# Editing a minibinder against a NIPSNAP protein

The target is a NIPSNAP protein from Propionibacteriales, possibly a single domain of it: MFFRCDRYVVVDGKADAFTAFFTRHVLPVREKYGARLVGRWQTEDEVEVLVIWAYESRQAAEEADRLVEQDPATAEARAFLERYLEPICVEQAQLPLYSTVPLGQTALRGLAFR

The starting design is a 65-residue minibinder: MSRLQQVLNIAARVNEEMPSYPPEEQERIAARLAPLLADAFRNVSDDVTVRYPGGRTKTFRPIPR

Predicted starting complex, target first:
């Protein structure tokens, strides 16, 4: 199992438009190639959105990235955004997941089989 | 710390440590953790805190489905 985190910076006032775009154009192509949506979160001012995906493995996630990039739906999504009179999103990045607590206290196996 | 944040911390640890186990052991660990993580993710109503590279943190609120 492997988890991936994407961060979007959304134009102020466009949170609902971003949610519609994500649901219509981002989510289906990611799910097609084995991503599972864990959840979506946003800052109180609604201009930053966090999306967490789950995959079977790191390798599956890397293959999914490659396949998503090649899928015609991705180019269609990009073309759709280019036709907007006002942008919806000004930034997108993949973030590494970090623990807010030290990781070295108990091995992962010990957490699973306690 | 919220239950969601605890689960996300375990997820970060999975990403770092899982590849160090033999594949057979990875399957056993995944089978034990998967229902715990799935249950916790289904019941998310809490804020999540993300630590960025460089140590900065930011708190996010759930988006209704």
């Amino acid at each position: 199992m492997f988890f991936r985190c994407d961060r979007y910076v959304v134009v102020d006032g466009k949170a609902d438009a971003f949610t519609a775009f994500f649901t219509r154009h981002v989510l289906p192509v990611r799910e097609k190639y084995g991503a599972r949506l864990v959840g979506r979160w946003q800052t109180e001012d609604e201009v930053e959105v966090l999306v967490i995906w789950a995959y079977e493995s790191r390798q599956a996630a890397e293959e999914a990235d490659r396949l998503v990039e090649q899928d015609p739906a991705t180019a269609e999504a990009r073309a759709f955004l280019e036709r907007y009179l006002e942008p919806i999103c000004v930034e997108q990045a993949q973030l590494p997941l970090y623990s807010t607590v030290p990781l070295g206290q108990t091995a992962l196996r010990g957490l699973a089989f306690r | 710390m919220s239950r969601l944040q605890q689960v996300l911390n375990i997820a970060a640890r999975v990403n770092e440590e899982m590849p160090s186990y033999p594949p057979e052991e990875q399957e056993r660990i995944a089978a034990r953790l998967a229902p715990l993580l799935a249950d916790a993710f289904r019941n998310v109503s809490d804020d999540v805190t993300v630590r960025y590279p460089g140590g900065r943190t930011k708190t996010f609120r759930p988006i209704p489905r």

The site is a face of the target's β-sheet and the loops beside it. Its strands present F3, V38, W41, L50 and I52 as a largely hydrophobic surface, with R7 and E48 supplying charge. Target residues R40 to Q42 offer a strand edge for backbone hydrogen bonds, and a long loop runs through L97, Y98 and S99 toward the C-terminus.

The binder starts with two helices over target F3 and that long loop. Its two strands lie near target W41, the second pairing with the exposed edge.

Every structure here is a model, and each gain, loss or lack of effect is estimated by computation rather than measured. Each trial is compared with the parent, the best design up to that point.

## Trial 1: M18->V

Binder M18, in the first helix, packs against target L108. Replacing it with valine is expected to reduce affinity, so the parent stays. The variant has no reliable docked model. Valine is shorter and β-branched, so it may both fall short of the target and sit less comfortably in the helix.

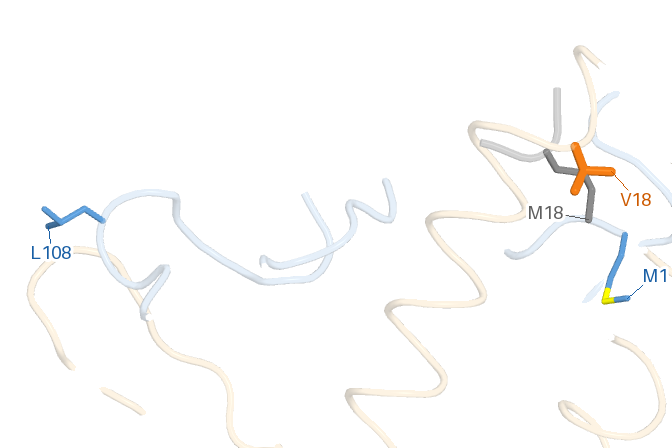
M18->V beside target M1 and L108, with the old side chain in gray, the new one in orange and target residues in blue. These views use one predicted model apiece and draw its polar contacts as dashes; some don't hold up in repeat predictions, and the text doesn't count them.

## Trial 2: R61->N

In the binder's second strand, R61 makes a backbone hydrogen bond with target Q42 and a salt bridge with target E44. With asparagine there, predicted affinity is about the same, and the parent is retained.

The backbone bond survives, while the salt bridge goes, as does the packing of binder Y52 on target L95. The strand pairing probably matters more than the charge pair, which competes with water.

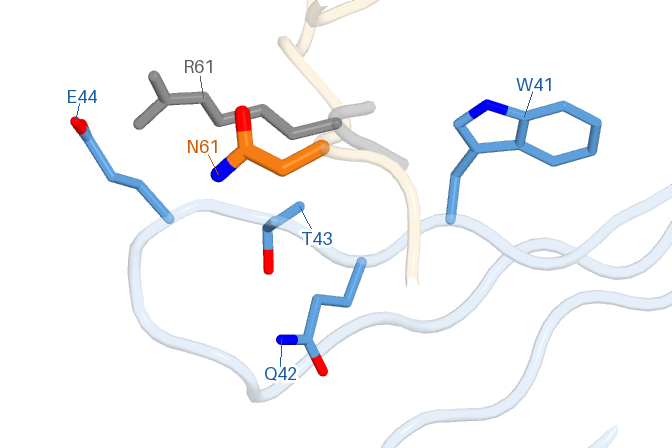
R61->N with target W41, Q42, T43 and E44.

## Trial 3: R51->L, Y52->D and F60->E

These edits span both binder strands. R51 rests on target Y98, Y52 hydrogen-bonds to target R7 and packs on it and L95, and F60 covers target W41, Q42, T43, E48, V49 and L50.

The combination comes out behind in the prediction and is dropped. No convincing complex emerges. Trading two aromatic rings for carboxylates near target E48 could cost packing and add repulsion, but the three edits cannot be separated.

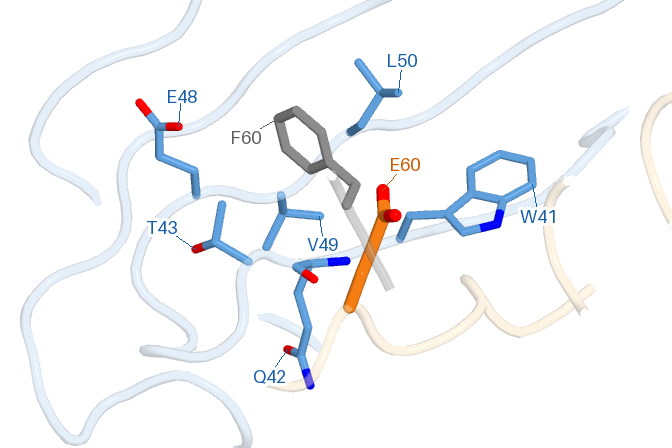
F60->E, overlaid on the parent's pose, with target W41, Q42, T43, E48, V49 and L50.

## Trial 4: N15->S

Binder N15, in the first helix, packs on target F2 and F3 and hydrogen-bonds to the F3 backbone. The serine variant is expected to be a stronger binder and becomes the parent.

The pose shifts, with S15 now lying against target L97 and bonding to its backbone. Binder F41 gains target I52, while binder L8 loses it, and binder N9 gives up its packing on target S99 and its bond to the T100 backbone. A small hydroxyl side chain seems to let the helix settle close to the target loop.

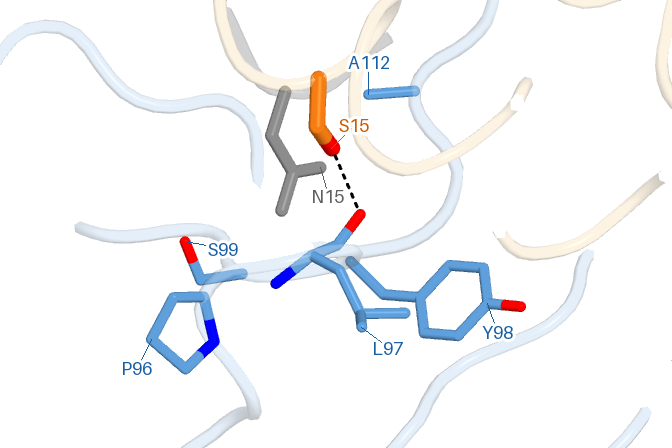
N15->S, with the old binder overlaid on the new pose, beside target P96, L97, Y98, S99 and A112.

## Trial 5: S15->L

Leucine replaces the binder serine that lies against target L97 and bonds to its backbone. This is expected to reduce affinity, and serine stays.

The binder moves again, placing L15 against target C5, R7, A93, Q94 and L95, while binder R61 gains packing on target E44. Leucine's side chain cannot hydrogen-bond and is probably too bulky for serine's spot, and its new contacts apparently do not compensate.

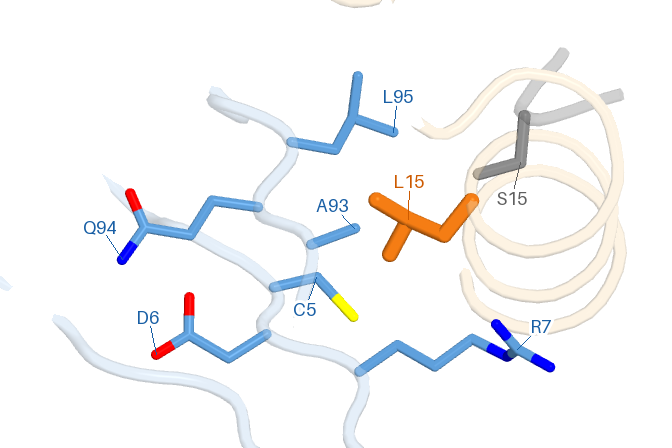
S15->L, with the old binder overlaid on the new pose, beside target C5, D6, R7, A93, Q94 and L95.

## Trial 6: P62->V

Binder P62 ends the second strand and packs on target W41. Valine comes out far behind in the prediction and is not kept. The model no longer finds a dependable pose. Proline rings stack well on tryptophan, and this one may also fix the backbone between binder R61 and I63, which both pair with the target strand.

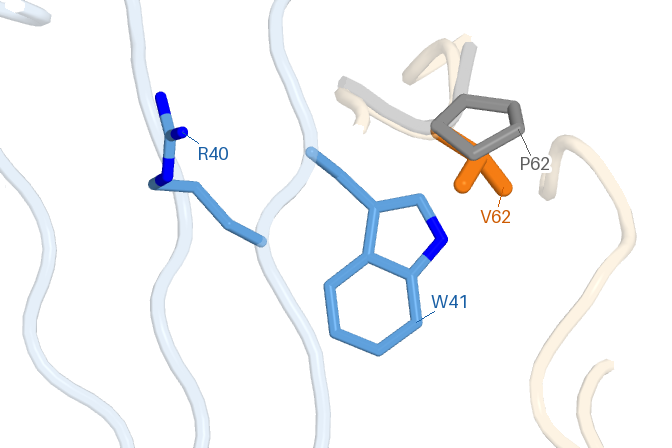
P62->V with target R40 and W41.

## Trial 7: R65->Q

The binder's last residue, R65, only grazes target V38 in the parent. Glutamine is expected to enhance affinity, and the edit is carried forward.

The pose shifts, and Q65 just brushes target L37 and R40. Removing a positive charge near target R40 may help, but such faint contacts do not explain the gain.

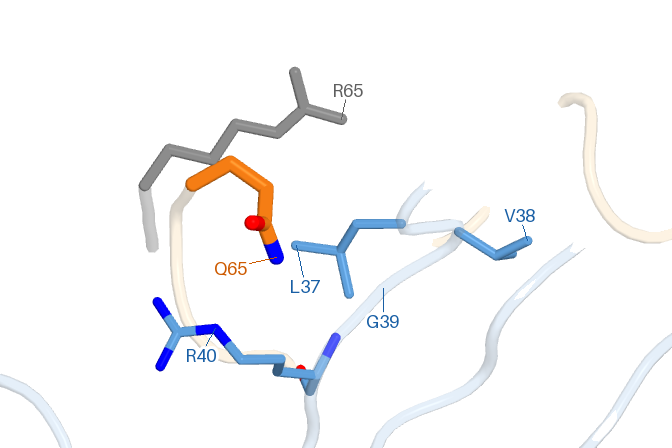
R65->Q with target L37, V38, G39 and R40.

## Trial 8: V44->D

Binder V44, in the loop after the second helix, packs on target W41. The aspartate variant is expected to be a much weaker binder, leaving the parent in place. Its placement on the target is uncertain. A carboxylate would be costly to strip of water against the indole ring, and it lacks valine's methyl groups for packing.

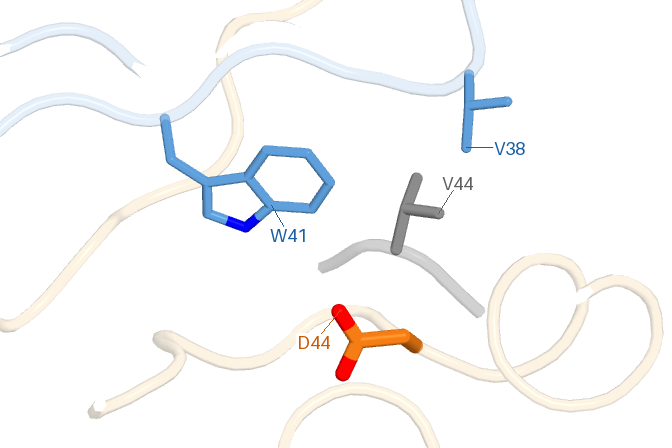
V44->D, overlaid on the parent's pose, with target V38 and W41.

## Trial 9: V48->Y

Binder V48 also touches target W41, from the first strand. Tyrosine is expected to reduce affinity sharply and is discarded. No trustworthy binding mode is found. With binder V44, F60 and P62 already around the tryptophan, there is probably no room for another large ring.

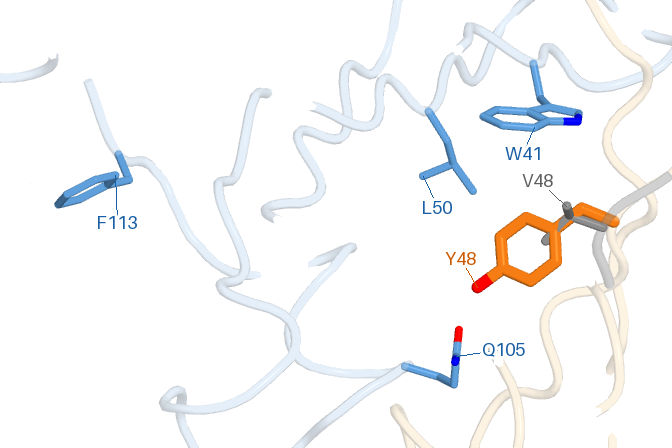
V48->Y with target W41, L50, Q105 and F113.

## Trial 10: A12->L

In the binder's first helix, A12 makes only glancing contact with target L97. Leucine comes out level in the prediction, so alanine remains. L12 does reach target L95 and pack on it. The position seems to have room, but the added hydrophobic contact brings no evident benefit.

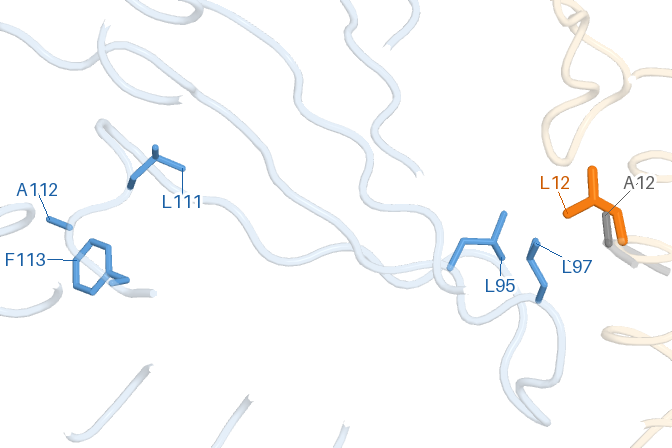
A12->L with target L95, L97, L111, A112 and F113.

## Trial 11: P62->G

Glycine replaces the binder proline that rests on target W41. The variant is expected to bind far more weakly, and proline is retained. As with valine, the docking is unreliable. Neither replacement supplies a ring or proline's backbone restraint, which suggests that one or both matter here.

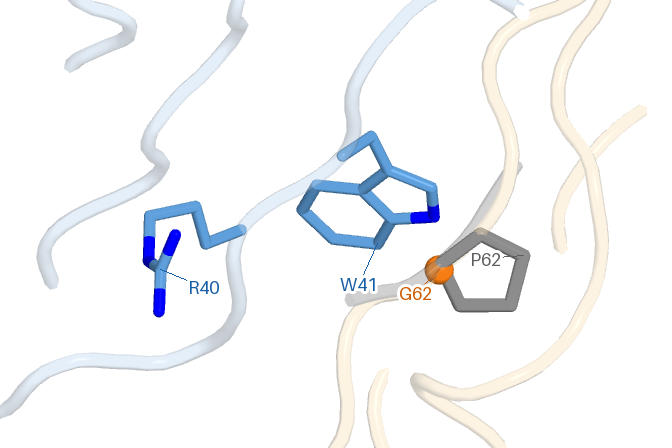
P62->G with target R40 and W41.

## Trial 12: V44->T

Binder V44, against target W41, now becomes threonine. This edit comes out ahead in the prediction and joins the parent.

T44 still packs on the tryptophan. Unlike aspartate, threonine keeps valine's branched shape and stays neutral. Its hydroxyl may suit a partly exposed loop, though no new hydrogen bond from it to the target accounts for the gain.

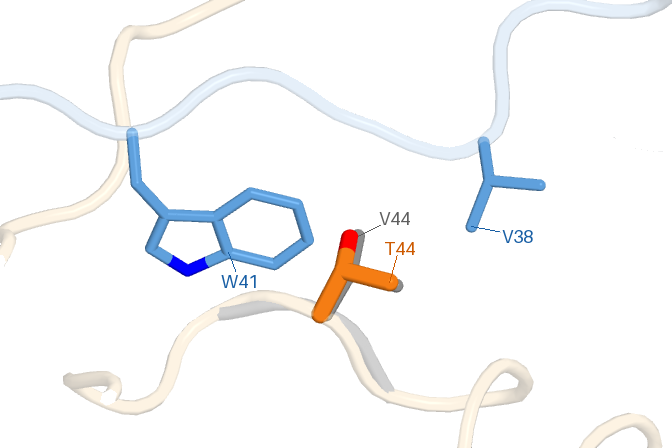
V44->T with target V38 and W41.

## Trial 13: M18->N

In the current pose, binder M18 lightly touches target Y98. Asparagine is expected to reduce affinity greatly, so methionine stays. The variant cannot be placed with confidence. Both asparagine and the earlier valine are shorter than methionine and less suited to a helix, so the loss may reflect the binder's own packing as much as this light contact.

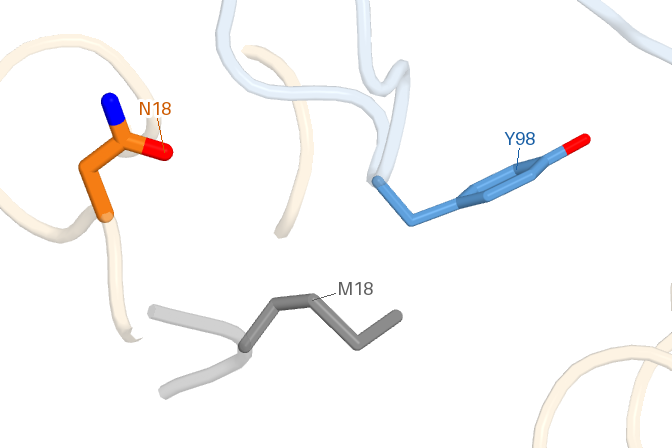
M18->N, overlaid on the parent's pose, with target Y98.

## Trial 14: R3->Y, P35->E and T59->R

Binder R3 in the first helix and P35 in the second have no persistent contact with the target. T59, in the second strand, skims target Q42, T43 and E44. Together the edits are expected to enhance affinity, and all three are carried forward.

Y3 and E35 likewise make no lasting contact, and R59 skims the same residues. Binder L4 loses its packing on target W41, and binder Y52 its bond to target R7. These contacts do not explain the gain. Removing a proline might steady the helix, and arginine might complement target E44, but no single edit can be credited.

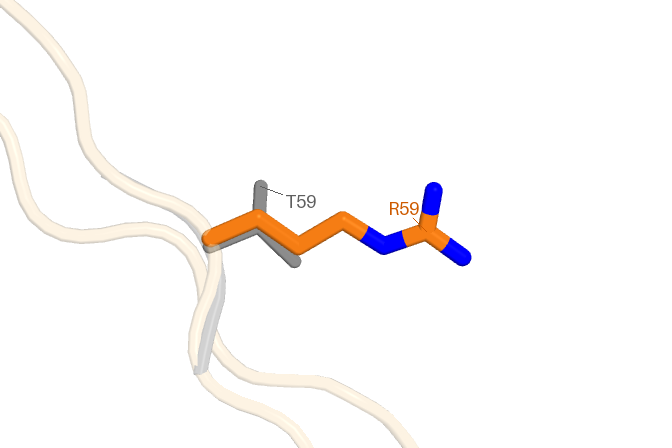
T59->R, with no target residue close enough to be drawn.

## Trial 15: V48->R, F60->I and R61->Q

Binder V48 packs on target W41, F60 spans the patch from target W41 to L50, and R61 bonds to target Q42 and E44. This variant comes out far behind in the prediction and is set aside.

It yields no well-defined complex. Since asparagine was tolerated at 61, suspicion falls on the long charged residue at 48 and the missing ring at 60, though neither is tested alone here.

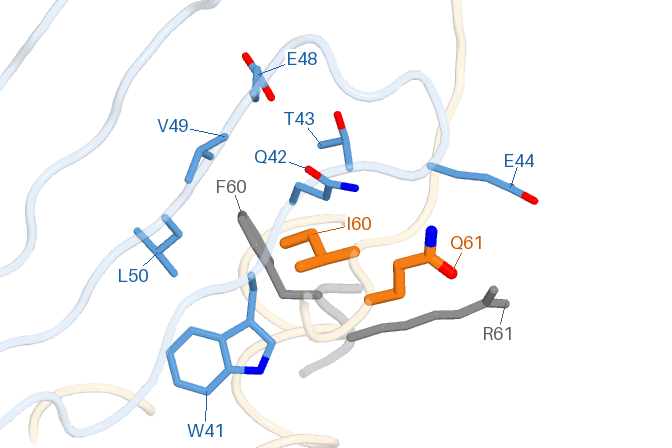
F60->I and R61->Q with target W41, Q42, T43, E44, E48, V49 and L50.

## Trial 16: F41->Y

Binder F41, in the second helix, sits among target F3, V38, I52 and L97. With tyrosine, the design is expected to be a much weaker binder, and the parent stands. No credible pose is obtained. The edit adds only a hydroxyl, but in these hydrophobic surroundings it would probably clash or be buried without a partner.

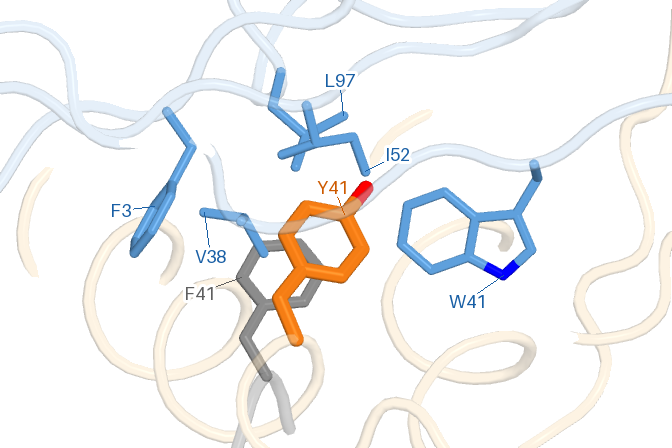
F41->Y, overlaid on the parent's pose, with target F3, V38, W41, I52 and L97.

## Trial 17: F60->M

This time binder F60, which covers target W41, Q42, T43, E48, V49 and L50, is changed alone. Methionine is expected to reduce affinity substantially and is not adopted.

M60 touches the same residues, so the difference presumably lies in how well it fits. A flexible chain may fill this patch less well than a flat, rigid ring, which the glutamate and isoleucine variants also lacked.

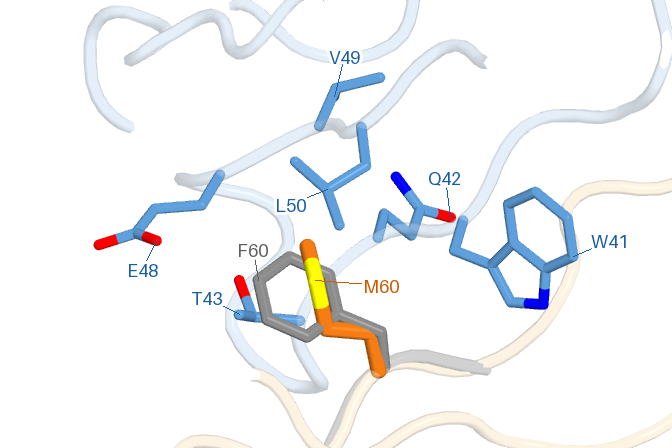
F60->M with target W41, Q42, T43, E48, V49 and L50.

## Trial 18: L37->I

Binder L37, in the second helix, packs on target F3 and L97. Its isomer isoleucine comes out far behind in the prediction, so leucine stays.

I37 keeps target F3 but trades L97 for Y98. Binder S15 loses its hydrogen bonds to the backbone of target Y98 and S99, and binder T44 no longer packs on target W41. Moving the branch closer to the backbone seems to disturb how the helices sit, with effects well beyond the edited residue.

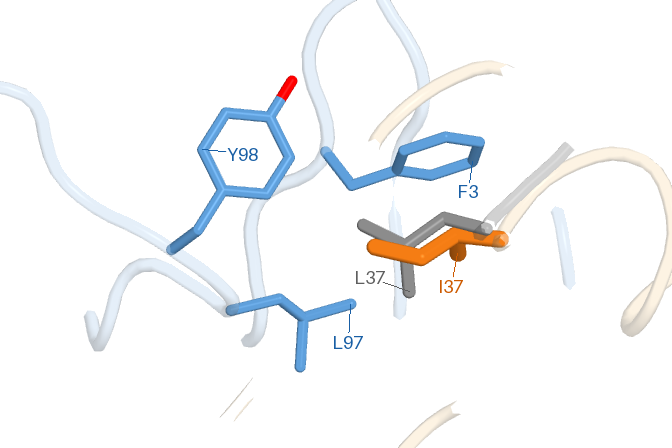
L37->I with target F3, L97 and Y98.

## The overall best design

The best design comes from trial 14 and carries R3->Y, N15->S, P35->E, V44->T, T59->R and R65->Q. Its interface is modelled with confidence, and it is expected to be a much stronger binder than the starting design.

Its sequence is: MSYLQQVLNIAARVSEEMPSYPPEEQERIAARLAELLADAFRNTSDDVTVRYPGGRTKRFRPIPQ

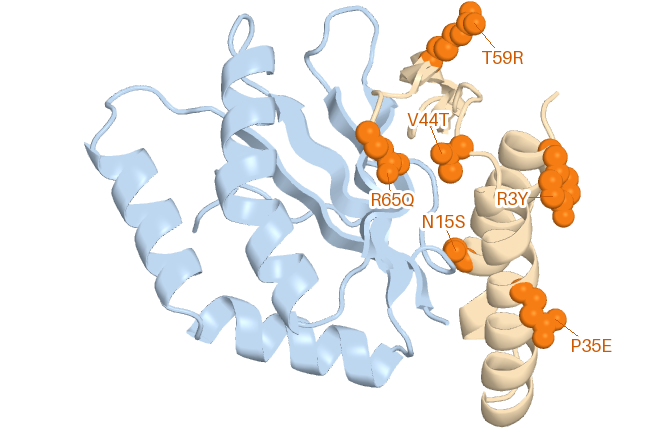
The final complex, with the target in pale blue, the binder in pale orange and side chains that differ from the start as orange spheres.

## What this target wants from a binder

The predictions favor a close fit around target W41. That means phenylalanine at binder position 60, proline at 62, a compact valine at 48 and a small, neutral, branched residue at 44, preferably threonine. Alongside, the backbones of binder 61 and 63 pair with target Q42 and R40, while the salt bridge from 61 appears dispensable.

On the hydrophobic surface around target F3 and L97, the models prefer phenylalanine at binder 41 and leucine at 37. Against the target's Y98 and S99 loop, they favor a small hydrogen-bonding serine at binder 15 and a long, nonpolar methionine at 18.

The predictions argue against an acidic or bulky newcomer beside target W41, a hydroxyl on the ring at binder 41, bulk at 15, and even conservative-looking swaps at 37 and 60. Peripheral positions such as 12 and 65 appear more tolerant, though an extra contact there need not improve predicted affinity.